The starting design is an 87-residue minibinder with two helices and three strands, and it lays its strands against the target, a DUF3168 domain-containing protein from Methanosarcina.

Starting design: MSKLVREFKKLLEELLSDSVRKLGVELSAAIDDYNNIVYLAFEKNGKRMIHALDVDEFSNIEEVREKAERKAKEIIKELKEELKKLQ

Target: MTIIDEAVRTILMNDATVTGFVGTRIFPKKLPLTCTFPAISIHKPSNPYNQISRSPRFQISCWTEDYLQVQQLSKAVEAALEGFSGIVSGIEIIRIIPLDAPDQDEDLPGVYHIPYDFRVIFRR

Folding the sequences together gives this model.
């Protein structure tokens, strides 16, 4: 996990509503088999259009086993990240901007998933 | 819409099919077409392992197949190791 990834994770970890749902279950890229839900995964997509220097695109994926809970968690994530600015993990975050949600071909029975993309503009 | 990410998903499902069946694991998959990501969910006894796998949209089909083969082997090994933790 890079230092900007750690900063994004730290913002979520510092939010009481988000941690009220997931505790410490905020993982890079994948969720281990022992993970309980709800949980969050953080991914920086490798597509070149997504990885602009000092303005990377992050996908914050909310995973739950309850339909209403995934909606509540995604809103908590948005509230924690949208418009954020400040120094986190030694990085000056200029602003976090929510982007359009990706279109997803759903075929994951038994779990609800909302991917939510953000542009993270940072310095240093 | 990336044709390669759909091929990647299909190849992963084919490559993993026999192993997940023998391990008693249910596999499901979803695609993020914009970011060219395949999500794989491996479920057993109410527990789920989730993987997010990228494909480079400028890859050719041979490169995508090679990545699918490599990732499938890694995932099968990881899945077996994770299942031992539940015993």

The binder's first and third strands form backbone hydrogen bonds with target loops at Asp105 and Leu31. Between them, its second strand faces the target's sheet, while its second helix helps surround target Leu33.

All structures and binding effects here are computed, and none has been measured. Each variant is built on the best design so far, called the template, and its replacements are carried forward only if it brings a predicted gain.

## Positions 47 and 58

What happens with tryptophan in place of Lys47 in the third strand and leucine in place of Phe58 in the following loop? The predicted loss is large. Lys47 lies against target Leu33 and Phe58 against target Pro48, but the variant cannot be placed reliably, so its contacts offer no explanation.

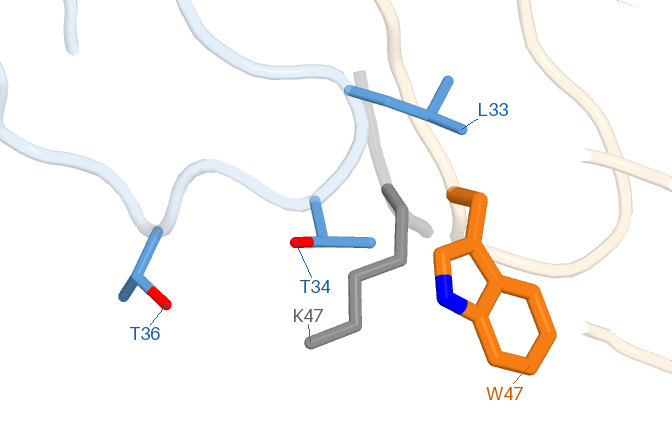
Tryptophan in place of Lys47 near target Leu33, Thr34 and Thr36, with the old side chain gray, the new one orange and target residues blue. The close-ups each come from a single predicted structure, whose polar contacts are dashed; the description keeps to bonds found in a majority of the models.

## Positions 33 and 86

How does the binder fare with tyrosine in place of loop residue Asp33 and aspartate in place of Leu86 in the second helix? It suffers a predicted loss. The tyrosine reaches target Asp105, but Asp86 only grazes target Leu33, and binder Glu82 loses its hydrogen bond there. A short, charged side chain may cover that leucine poorly.

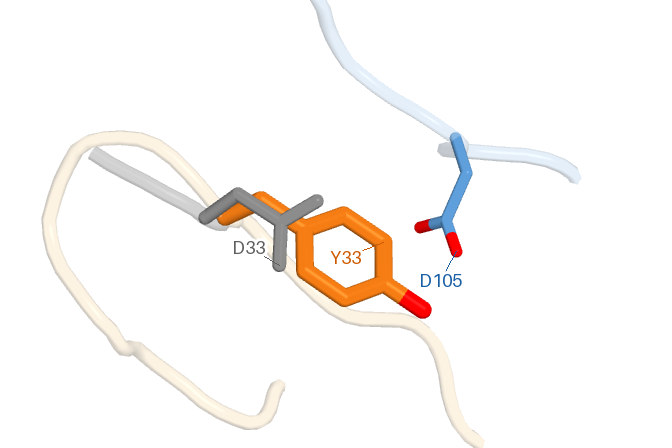
Tyrosine in place of Asp33, with target Asp105.

## Positions 32 and 39

What follows from glutamate in place of Asp32 in the first strand and alanine in place of Tyr39 in the second? A predicted loss follows. Both original side chains hydrogen-bond to target Gln59, and neither replacement does. Alanine also gives up the ring's packing against target Trp63 and His113, and the binder shifts.

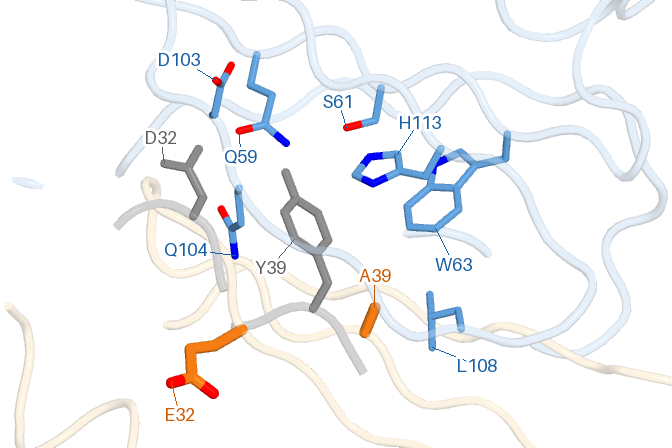
Glutamate in place of Asp32 and alanine in place of Tyr39, with target Gln59, Trp63, Gln104 and His113.

## Positions 52 and 57

What about proline in place of Ala52 in the third strand and aspartate in place of Glu57 in the next loop? The pair gives a predicted gain and becomes the template. Where alanine made little contact, proline's ring nestles against target Lys29, Lys30 and His43. Asp57 hydrogen-bonds to target Ser46, and binder Asp54 gains a salt bridge to target Lys29. Either replacement could be responsible.

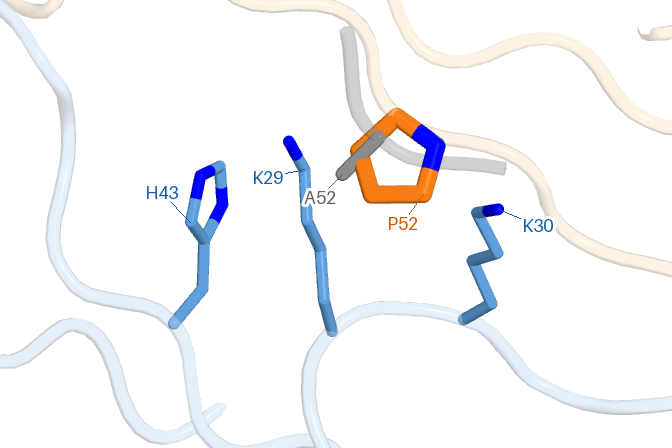
Proline in place of Ala52, with target Lys29, Lys30 and His43.

## Positions 49 and 52

How does the third strand respond to glutamine in place of Met49 and lysine in place of Pro52? The result is a large predicted loss, with no dependable binding arrangement. Methionine's nonpolar cover over target Pro32 and Leu33 may be missed, or the new lysine may be repelled by target Lys29 and Lys30.

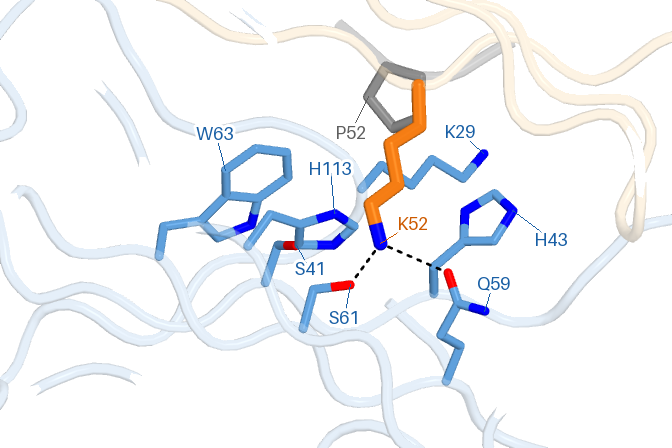
Lysine in place of Pro52, with target Lys29, His43 and Trp63.

## Positions 35 and 82

What comes of serine in place of loop residue Asn35 and alanine in place of Glu82 in the second helix? This is a large predicted loss. Serine seems too short to keep asparagine's hydrogen bonds to target Asn50 and Asp117. Alanine still touches target Leu33 but cannot bond to its backbone as glutamate does.

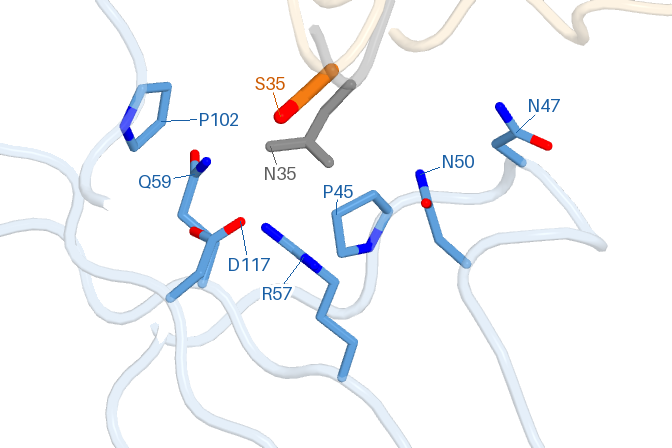
Serine in place of Asn35, with target Pro45, Asn50 and Asp117.

## Positions 39 and 49

What do the strands make of valine in place of Tyr39 and leucine in place of Met49? The predicted loss is large, and the binder's position becomes uncertain. Valine lacks the length and hydroxyl with which tyrosine reaches target Gln59, while branched leucine may fit target Pro32 and Leu33 less well than flexible methionine.

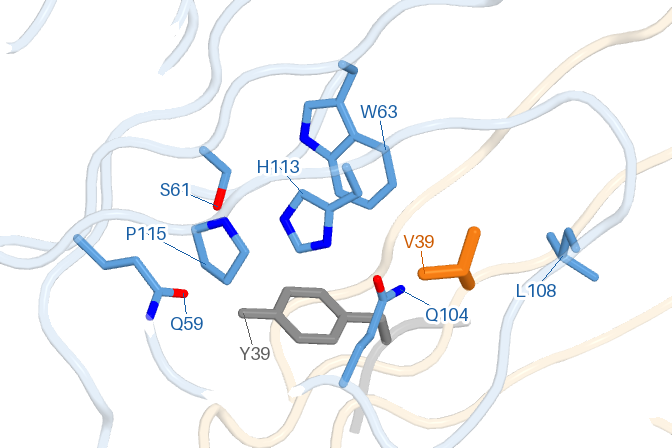
Valine in place of Tyr39, with target Gln59, Trp63 and His113.

## Positions 28 and 32

What happens in the first strand with histidine in place of Ser28 and glutamine in place of Asp32? A large predicted gain makes this the new template. Histidine rests against target Pro109, as serine did. Glutamine keeps the hydrogen bond to target Gln59 and adds one to target Gln104, while binder Ile31 gains backbone pairing with target Glu106. A longer, neutral amide plausibly suits this acidic loop, though histidine may also contribute.

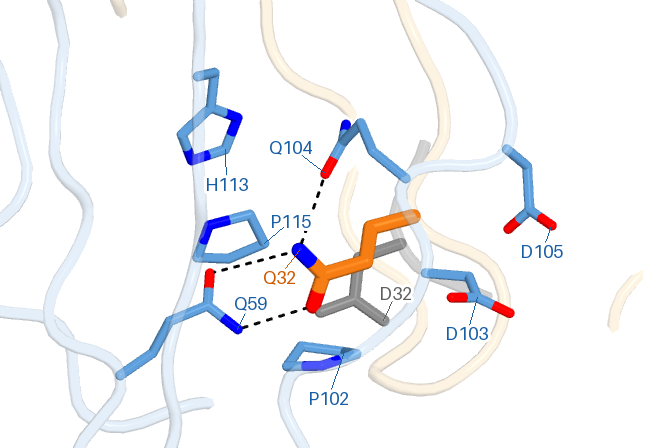
Glutamine in place of Asp32, with target Gln59, Pro102 and Gln104.

## Positions 49 and 82

What is the effect of valine in place of Met49 in the third strand and methionine in place of Glu82 in the second helix? A large loss is predicted. Both still touch target Leu33, but both lose target Pro32, and the hydrogen bond to the Leu33 backbone disappears. Nonpolar character alone appears insufficient here.

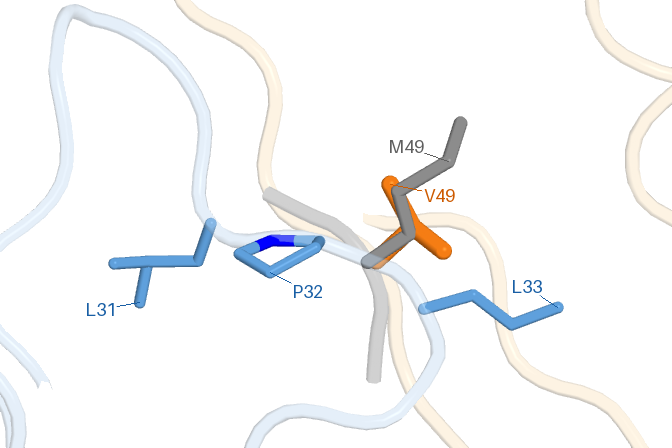
Valine in place of Met49, with target Leu31, Pro32 and Leu33.

## Positions 39 and 56

Where do methionine in place of Tyr39 and serine in place of loop residue Asp56 lead? They lead to a predicted loss. Serine trades contact with target Pro48 for hydrogen bonds to target Ser46 and Asn47. Methionine keeps target Trp63 but loses Gln59, Gln104 and His113, and the first strand's backbone pairing lapses, which may outweigh the new bonds.

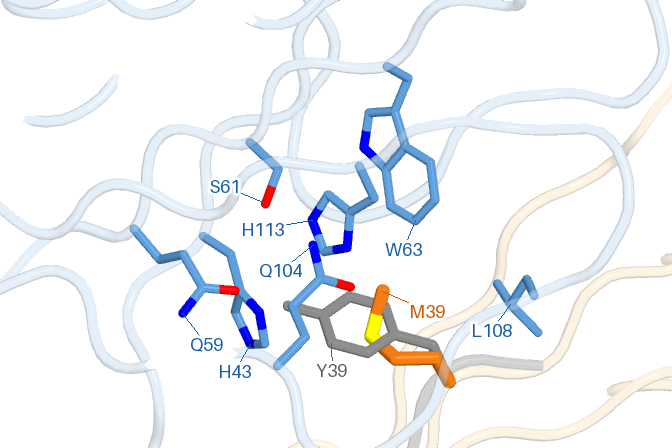
Methionine in place of Tyr39, with target Gln59, Trp63, Gln104 and His113.

## Positions 36 and 52

What about glutamine in place of Asn36 in the second strand and serine in place of Pro52? The variant shows a predicted loss. Position 36 contributes little contact either way. Serine hydrogen-bonds to the backbone of target Lys29 and keeps His43, but lacks proline's packing against the two target lysines, suggesting that fit matters more here than added bonds.

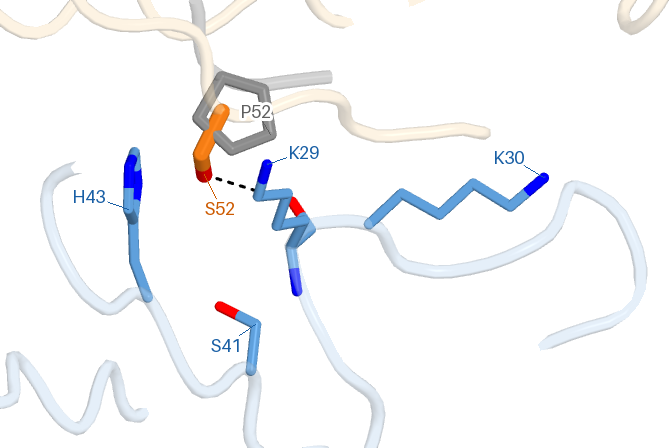
Serine in place of Pro52, with target Lys29, Lys30 and His43.

## Positions 35 and 48

How do histidine in place of Asn35 and lysine in place of Arg48, in the third strand, compare with the template? Predicted binding is essentially unchanged, so the template stays. Histidine preserves the hydrogen bond to target Asp117 and adds one to target Asn50. Lysine retains the salt bridge to target Glu65 but drops the bond to the backbone of target Gly110. Both may be tolerated, or their effects may cancel.

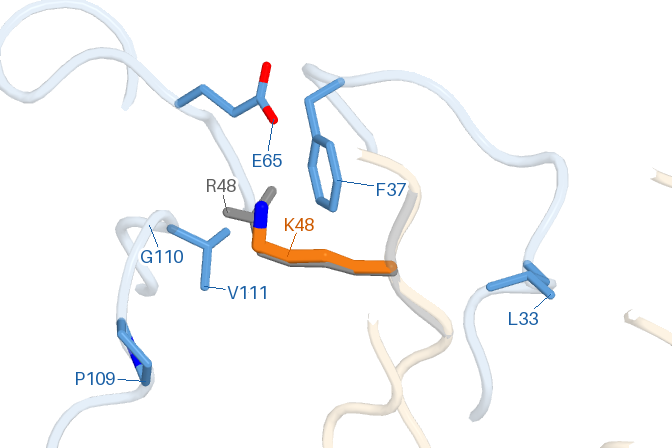
Lysine in place of Arg48, with target Phe37, Glu65 and Gly110.

## Positions 32 and 50

What follows from leucine in place of Gln32 and valine in place of Ile50 in the third strand? The predicted loss is large. Valine preserves isoleucine's contacts with target Leu31 and Trp63. Leucine cannot hydrogen-bond to target Gln59 or Gln104, and the neighboring backbone pairing with target Glu106 vanishes, making it the likelier cause.

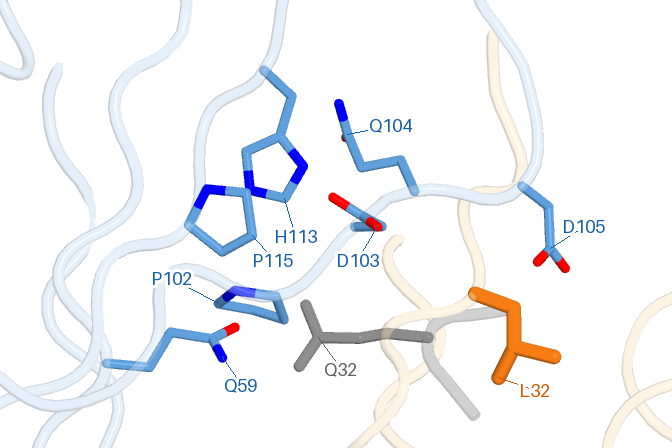
Leucine in place of Gln32, with target Gln59, Pro102 and Gln104.

## Positions 34 and 56

How do the binder's loops take to glutamate in place of Tyr34 and tyrosine in place of Asp56? The outcome is a predicted loss. Glutamate keeps contact with target Pro102 and bonds to the backbone of target Asp103, but sits near that residue's negative charge, which may repel it. Tyr56 meets target Asn47 instead of Pro48, and binder Phe58 loses that proline too.

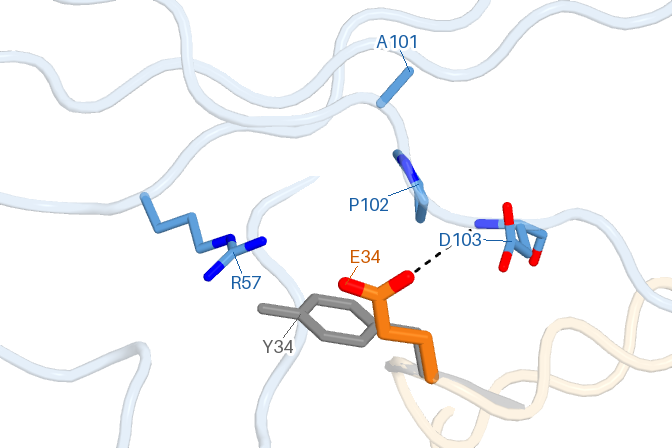
Glutamate in place of Tyr34, with target Arg57, Pro102 and Asp103.

## Positions 39 and 83

What results from histidine in place of Tyr39 and alanine in place of Leu83 in the second helix? Together they bring a large predicted loss. The smaller ring keeps only target Trp63, with no bond to target Gln59. Alanine scarcely reaches target Leu33, which leucine helps cover, so either could be costly.

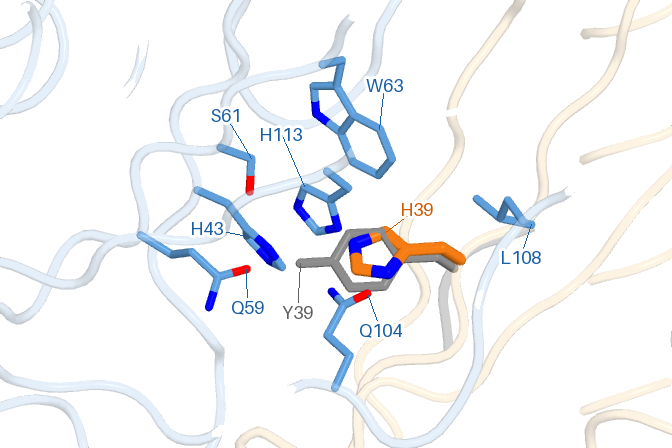
Histidine in place of Tyr39, with target Gln59, Trp63 and His113.

## Positions 39 and 78

What happens with phenylalanine in place of Tyr39 and tryptophan in place of Glu78 in the second helix? The variant takes a large predicted loss. Phenylalanine still meets target Trp63 and His113 but has no hydroxyl for target Gln59. Tryptophan forfeits the salt bridge to target Lys30. Both polar links may matter, though the pair cannot separate them.

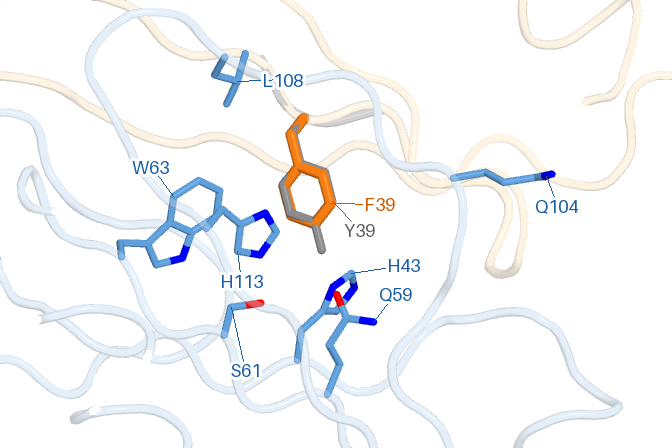
Phenylalanine in place of Tyr39, with target Gln59, Trp63 and His113.

## Positions 47 and 61

What comes of glycine in place of Lys47 and leucine in place of Ile61 in the second helix? A loss is predicted. Position 61 makes no lasting target contact with either side chain. Glycine removes the long hydrocarbon stem that lies against target Leu33 and may also loosen the strand.

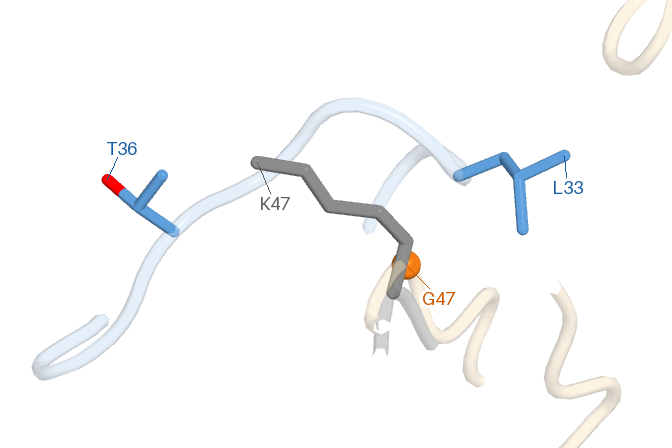
Glycine in place of Lys47, with target Leu33 and Thr36.

## What the target wants

The best design carries His28, Gln32, Pro52 and Asp57. It shows a large predicted gain over the start, with a confidently modelled interface.

Final design: MSKLVREFKKLLEELLSDSVRKLGVELHAAIQDYNNIVYLAFEKNGKRMIHPLDVDDFSNIEEVREKAERKAKEIIKELKEELKKLQ

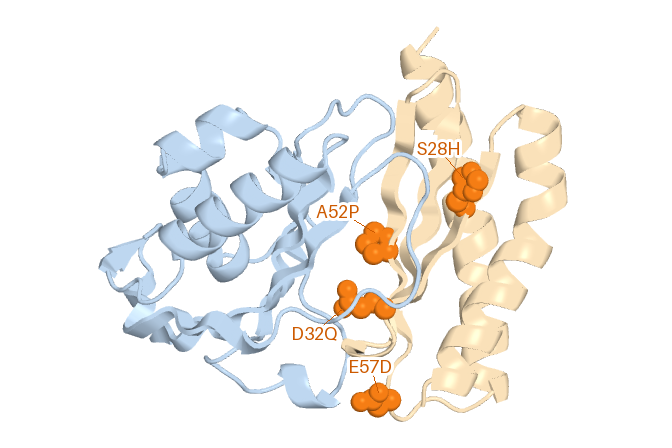
The final complex, with the target pale blue, the binder pale orange and the side chains that differ from the start as orange spheres.

Because replacements came in pairs, preferences at single positions remain inferences. At the center, the predictions favor binder Tyr39, whose ring meets target Trp63 and His113 while its hydroxyl reaches target Gln59; every variant replacing it shows a predicted loss. Beside it they favor a neutral hydrogen-bonding side chain, glutamine, at 32, with the backbone of Ile31 paired to the target's acidic loop.

Around target Pro32 and Leu33, they favor substantial packing from binder Lys47, Met49, Leu83 and Leu86, plus a hydrogen bond from Glu82. Elsewhere they favor compact proline at 52, a side chain at 35 able to bond to target Asp117, a positive charge at 48 for target Glu65 and a negative one at 78 for target Lys30.

They weigh against trimming the side chains around target Leu33, removing the hydrogen bonds to target Gln59, and placing like charges beside the target's acidic loop or its Lys29 and Lys30.